# Fitting a minibinder to a DinB superfamily protein

How does a small helical protein grip a surface that mixes aromatic rings, histidines and flexible, positively charged side chains? Nonpolar patches need covering, while any polar group buried along the way needs a partner to replace its water. That is the problem this site on a DinB superfamily protein from Marininema poses for a 70-residue minibinder.

Target sequence: MSQSFLIQHLLFTRDITIATLASTSEEIADVIPKTSTNNIRWHLGHILVTQDQLLFGKLQENSGIPEHYIALFGRDTSPSNWKETGGVPSLKELHTLLDSQKDRITNAFNDQLEKPLPKPFTVKSYTIETFGHMVAFATWHEGYHHGFINGLKRAVNEKNLWPAKA

Starting binder: DDFDFDDFEFLNNLSDEEFELLMEASGKMQLYYFLLQSGKYSPEEEKRIYKLARKNFKILMKIEYGVEVN

Predicted structure:
């Protein structure tokens, strides 16, 4: 039995996340360019936390990530608060958890994509009411954050942080 | 006390025009950075593609964070 295209697309997207992480140094991950509020480490952690909450929080399973990551990487957080929160993971720790999510998602959802969500929701005119819809939405969200990561990496690696410097 | 609605309520707070711009800019930014990584383009073409990627990044920063990027 072949794996669903929805799962294949999510896994492909996660492999891009992991490849981007693997090519990022610990020092570069913490750079916040003048015109940004977050850094690469934040975006990687945000992908991890958001996927856990979207896919596993709705199943009422135990989370596969440390609970304090919500305070580090959740919506409306920023690296400016990490010193007080503490426990910021290394890129190696994030890599391990991002990679392990692949198996968790495959094992949990391979035969569940048509199952209704306990709480459907709507984004504009799009209704997300099955686990398949949620997987597609989560895949889009991860790709959305790839854009920010790639923009940050390009600016930092080129040593010309945003040509918009006045 | 619903878990995780915080991450997506901002999307529903956008006007329809802002949401369409966000979706379009996100897709273009991802495409243009992918093209820059391909190595298939001349330096002149890469400069144009990079400007397009930055244009879309600026749109996303404004919509999501309220930040003007030069």
């Amino acid at each position: 039995m072949s794996q669903s295209f929805l799962i294949q697309h999510l896994l492909f997207t996660r492999d891009i996340t992991i490849a981007t992480l693997a090519s990022t140094s610990e020092e570069i991950a913490d750079v916040i360019p003048k015109t940004s509020t977050n850094n690469i480490r934040w975006h990687l952690g945000h992908i991890l936390v958001t996927q856990d909450q979207l896919l596993f929080g709705k199943l009422q399973e135990n989370s596969g990530i440390p609970e304090h990551y919500i305070a580090l990487f959740g919506r409306d957080t920023s690296p400016s608060n990490w010193k007080e929160t503490g426990g910021v993971p290394s890129l190696k720790e994030l890599h391990t958890l991002l990679d392990s999510q692949k198996d968790r998602i495959t094992n949990a959802f391979n035969d569940q994509l048509e199952k209704p969500l306990p709480k459907p929701f709507t984004v504009k005119s799009y209704t997300i009411e099955t686990f398949g819809h949620m997987v597609a939405f989560a895949t889009w969200h991860e790709g959305y954050h790839h854009g920010f990561i790639n923009g940050l990496k390009r600016a930092v690696n080129e040593k010309n942080l945003w040509p918009a410097k006045a | 006390d619903d878990f995780d609605f915080d991450d997506f309520e901002f999307l529903n707070n956008l006007s329809d025009e802002e949401f369409e711009l966000l979706m379009e800019a996100s897709g273009k930014m991802q495409l243009y950075y992918f093209l820059l990584q391909s190595g298939k383009y001349s330096p002149e073409e890469e400069k144009r593609i990079y400007k397009l990627a930055r244009k879309n990044f600026k749109i996303l920063m404004k919509i999501e964070y309220g930040v003007e990027v030069n």

The structures and outcomes here are computed predictions, plausible but unconfirmed by experiment. Each round makes substitutions in the binder and compares the result with the baseline, the best design so far.

## 1. Positions 5 and 65

Problem: The starting binder has no reliable modelled placement, so its contacts are unknown. What comes of F to L at position 5, in the opening loop, and Y to F at position 65, in helix 3?

Solution: Predicted affinity increases, and this becomes the baseline. L5 rests on target F121, and F65 lies against target W42, H43 and F148. That aromatic cluster may prefer a ring without a hydroxyl, though either substitution could be responsible.

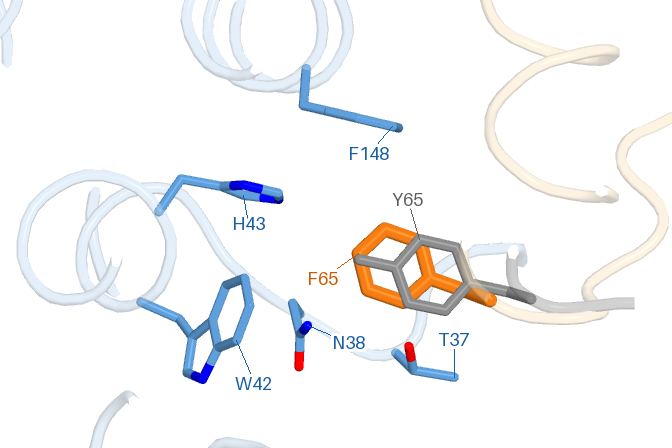
Y65F near target W42, H43 and F148, with the old side chain gray, the new one orange and target residues blue. Only one of the repeated predictions is pictured each time, with dashes for its possible hydrogen bonds; a bond that most other predictions lack is treated as absent in the text.

## 2. Positions 4, 30 and 46

Problem: Binder D4 touches target K58, Q30 meets target G143, and E46 forms a salt bridge with target K165. What about D to Y at position 4, Q to S at 30 and E to W at 46?

Solution: Predicted affinity falls sharply, and the model can no longer place the binder reliably. Removing acids beside lysines is a possible cause.

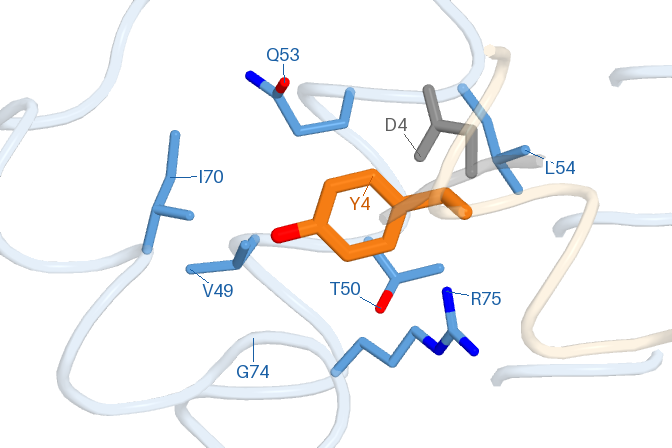
D4Y with target T50, Q53, L54 and R75.

## 3. Positions 6 and 34

Problem: Binder D6 grazes target R75, while F34 has no consistent partner. How do D to E at position 6 and F to H at 34 fare?

Solution: The pair is predicted to weaken binding, and the placement becomes uncertain. The sparse original contacts do not explain why.

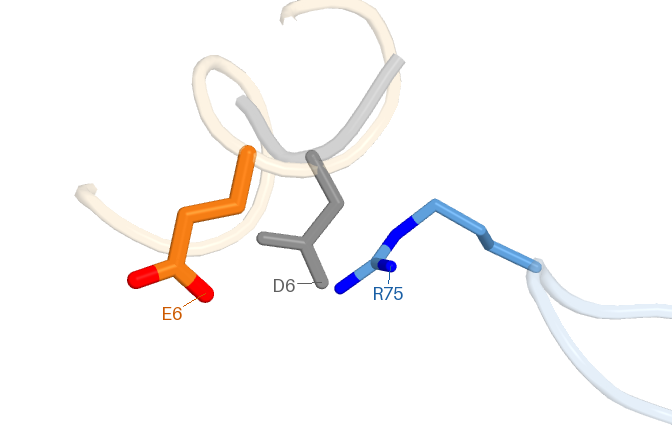
D6E beside target R75.

## 4. Positions 3, 29 and 65

Problem: Binder F3 touches target T50, Q53 and G74, M29 covers target G147, and F65 occupies the aromatic cluster. What follows from F to I at position 3, M to F at 29 and F to Y at 65?

Solution: The set is predicted to be strongly deleterious, leaving no dependable binding arrangement. The restored hydroxyl or a rigid ring against G147 could be at fault.

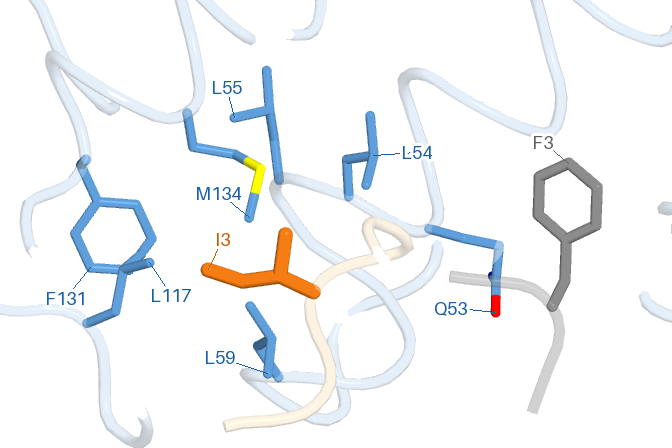
F3I near target L54, L59 and M134, with the variant laid onto the earlier design's pose.

## 5. Positions 22, 26 and 50

Problem: In helix 2, binder L22 touches target W140 and Y144, and S26 touches Y144. Binder Y50 leans on target R154. What do L to W at position 22, S to M at 26 and Y to E at 50 do?

Solution: Predicted affinity is much lower, with no trustworthy placement. The larger helix 2 side chains may crowd Y144.

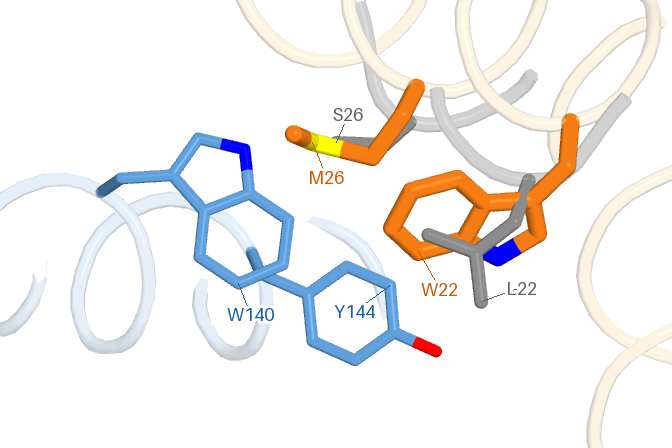
L22W and S26M beside target W140 and Y144.

## 6. Positions 8, 56 and 57

Problem: Binder F8 spans target L54, F121, V123, I128, M134 and F137. Binder N56 has no regular partner, and F57 covers target F148 and G151. What of F to V at position 8, N to H at 56 and F to Y at 57?

Solution: Predicted affinity is higher, and all three enter the baseline. V8 keeps F121 and F137, H56 stays unengaged, and Y57 retains its partners. Binder D7 gains a hydrogen bond to target H46 and binder L11 reaches target W140, although the E46 salt bridge disappears. The smaller valine may let helix 1 settle better, but its effect is not isolated.

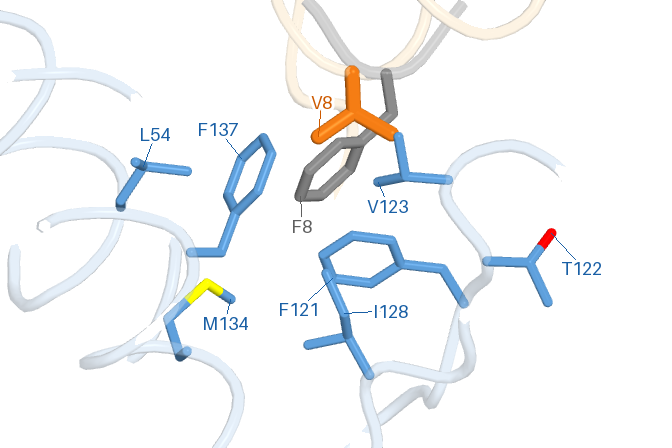
F8V among target L54, F121, V123 and F137.

## 7. Positions 19, 30 and 60

Problem: Binder F19 touches target K124 and Y126, Q30 hydrogen-bonds to the target's G143 backbone, and L60 meets target Y144 and F148. How does the design take F to D at position 19, Q to R at 30 and L to V at 60?

Solution: These are predicted to weaken binding greatly, and the placement is unreliable. Lost nonpolar surface or an ill-fitting arginine could explain it.

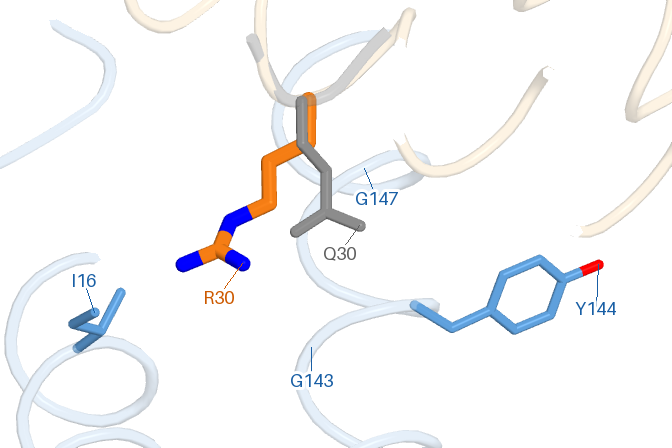
Q30R near target G143, Y144 and G147, with the variant laid onto the earlier design's pose.

## 8. Position 54

Problem: Binder R54, in helix 3, makes no lasting target contact. What does R to W at position 54 do?

Solution: It is predicted to be neutral, so the baseline stays. W54 reaches target R154 and A155, but binder F34 and Q37 lose target W162. Gains and losses may cancel.

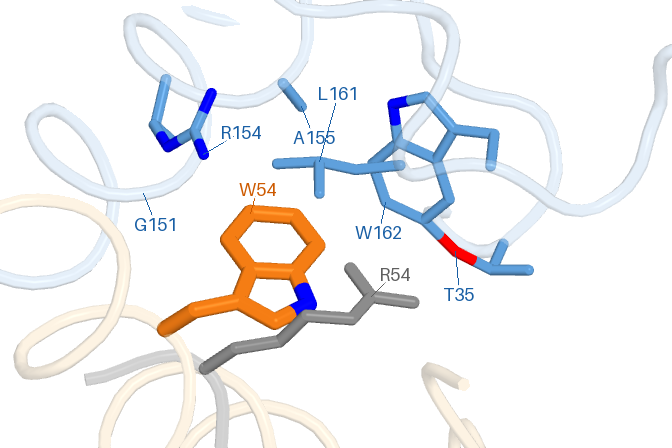
R54W near target R154, A155 and W162.

## 9. Positions 19 and 26

Problem: Binder F19 lies against target K124 and Y126, and S26 against target Y144. What happens with F to Y at position 19 and S to R at 26?

Solution: Predicted affinity decreases steeply, and no convincing arrangement emerges. As in round 5, position 26 may lack room for a long side chain, though neither round tests it alone.

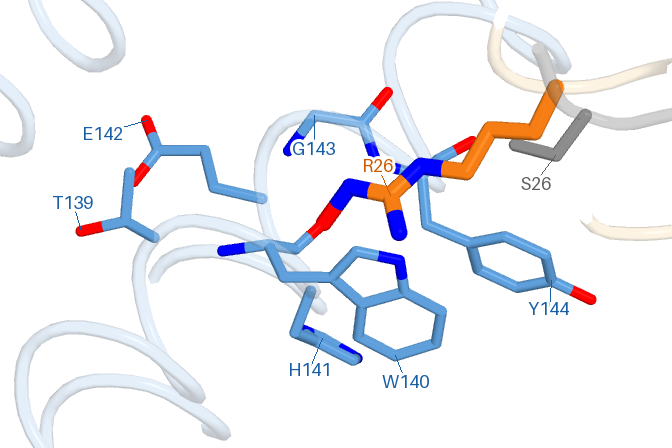
S26R near target W140, G143 and Y144.

## 10. Positions 6 and 69

Problem: Binder D6 touches target R75, and V69, in the tail, touches target T35. What is the effect of D to Y at position 6 and V to L at 69?

Solution: The pair is predicted to be deleterious. L69 keeps T35, but Y6 meets target Q53 instead of R75. Binder D7 and F10 also lose R75, including D7's salt bridge, which is a likely cost.

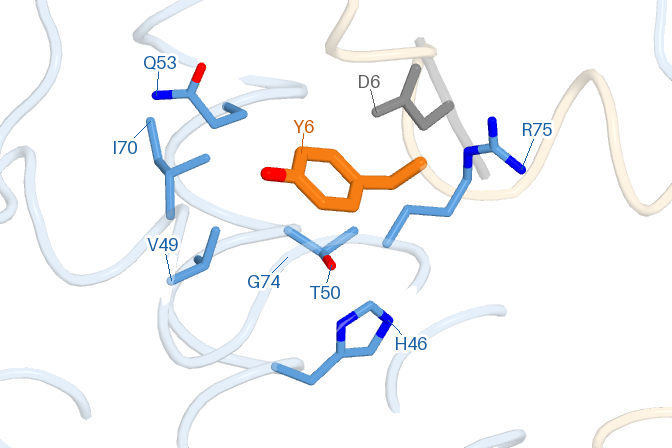
D6Y near target Q53 and R75.

## 11. Positions 22, 34 and 50

Problem: Binder L22 touches target W140 and Y144, F34 target W162, and Y50 target R154. How do L to A at position 22, F to L at 34 and Y to S at 50 compare?

Solution: Predicted affinity is lower. A22 only brushes Y144, while L34 and S50 have no persistent partners. The smaller side chains probably leave too much surface uncovered.

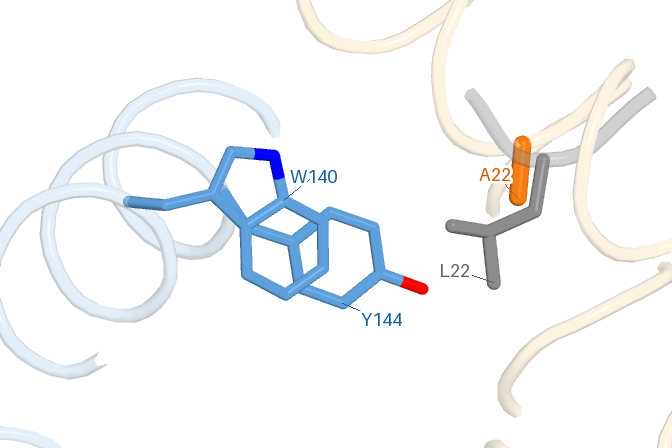
L22A beside target W140 and Y144.

## 12. Position 50

Problem: Binder Y50 rests against target R154. What does Y to D at position 50 bring?

Solution: It is predicted to strengthen binding and joins the baseline. D50 forms a salt bridge with R154, so charge pairing probably suits this spot better than a ring does. Glutamate might also pair here, but round 5's other substitutions obscure its effect.

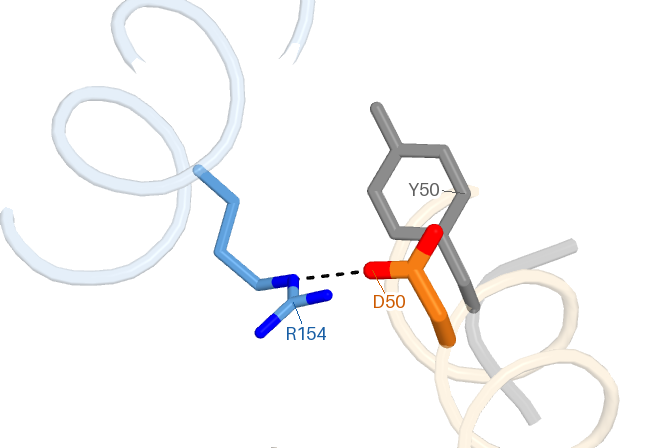
Y50D beside target R154.

## 13. Positions 5, 30 and 54

Problem: Binder L5 now touches target L54, Q30 bonds to the target's G143 backbone, and R54 pairs with target E158. What about L to F at position 5, Q to N at 30 and R to W at 54?

Solution: The combination is predicted to be beneficial and is carried forward. F5 spreads over target Q53, L54 and K58, the shorter N30 keeps the backbone bond, and W54 trades the salt bridge for contact with target R154. W54 alone was predicted to be neutral earlier, so its companions may matter more. Restoring F5 also hints that F65 drove round 1.

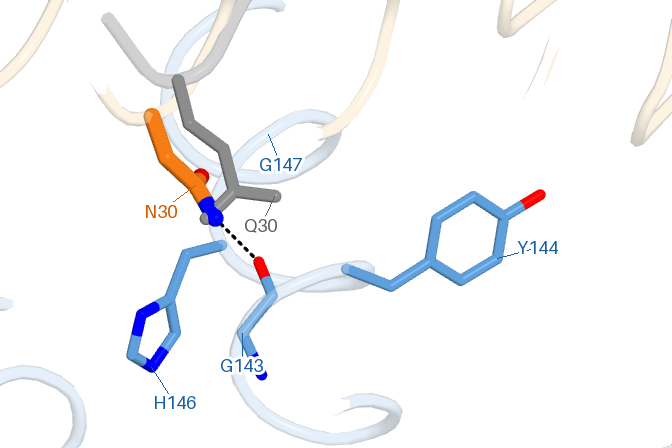
Q30N near target G143, Y144 and G147.

## 14. Positions 12 and 60

Problem: Binder N12 hydrogen-bonds to the backbone of target T122 and K124 and touches target V123. Binder L60 meets target F148. What results from N to T at position 12 and L to T at 60?

Solution: Predicted affinity decreases. T60 touches target Y144 and F148, but T12 merely skims its neighbours. Threonine probably cannot reproduce the amide's backbone bonds.

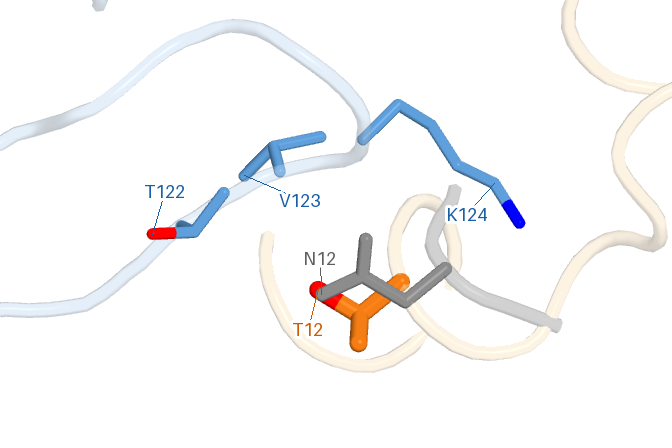
N12T beside target T122, V123 and K124.

## 15. Positions 3 and 13

Problem: Binder F3 now contacts target K58, L59, F121 and M134, while N13 has no stable partner. How do F to D at position 3 and N to S at 13 perform?

Solution: Predicted affinity increases, and both enter the baseline. D3 makes a backbone hydrogen bond to K58, and S13 remains unengaged. The contacts do not fully explain the gain, though F5 covers F121 and M134 in this model, perhaps making F3 dispensable.

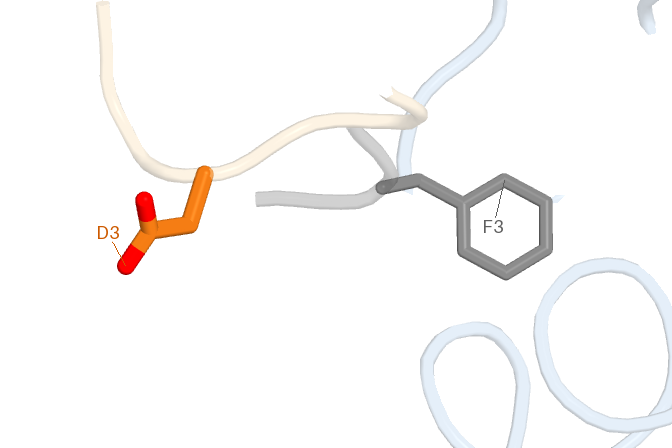
F3D, with the old binder laid onto the new pose and no target residue close enough to draw.

## 16. Position 10

Problem: Binder F10, in helix 1, lies against target R75. What does F to Y at position 10 change?

Solution: The added hydroxyl is predicted to weaken binding, so F10 stays. Y10 still touches R75, leaving the loss unexplained by contacts.

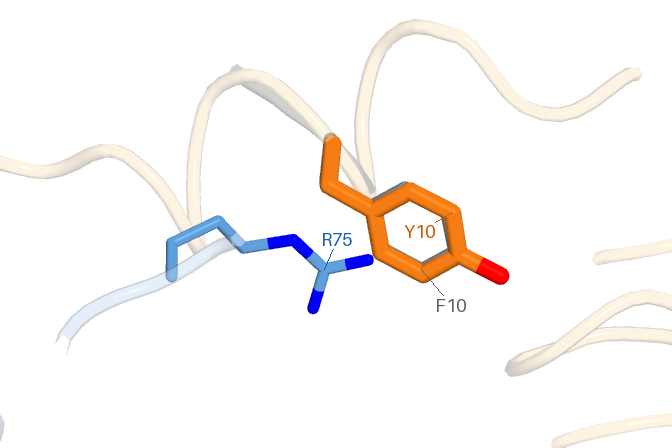
F10Y beside target R75.

## What this target wants

The best design comes from round 15, with a confidently modelled interface and far higher predicted affinity than the start.

Final binder: DDDDFDDVEFLNSLSDEEFELLMEASGKMNLYYFLLQSGKYSPEEEKRIDKLAWKHYKILMKIEFGVEVN

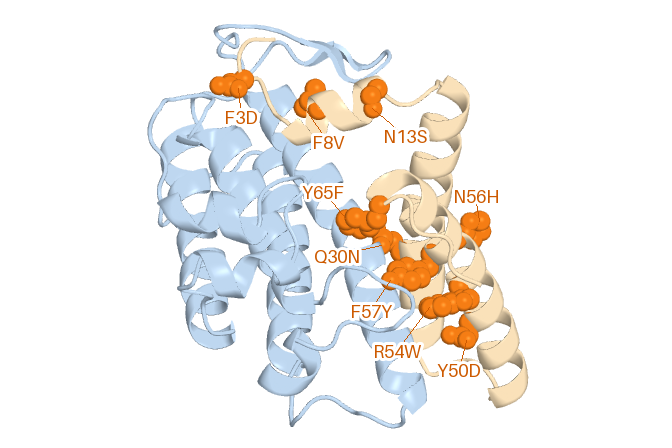
The whole final complex, with the target pale blue, the binder pale orange and side chains that differ from the start as orange spheres.

The predictions favor nonpolar side chains at binder positions 5, 8 and 11, over the patch around target F121, V123 and F137. Binder L22 and a small S26 suit target Y144, while Y57, L60, M61 and F65 surround target F148.

They also favor well-placed polar partners. Binder D7 bonds to target H46, T50 and H141 and pairs with target R75. Binder acids D4, D16, D50 and E64 meet target K119, K124, R154 and R75, respectively, and amides at binder positions 12 and 30 reach the target's backbone.

The models argue against long side chains at binder position 26, replacing D6, N12, F19 or L22, and adding hydroxyls to F10 or F65. Most of these preferences come from grouped substitutions and remain tentative; the clearest are aspartate over tyrosine at 50 and phenylalanine over tyrosine at 10.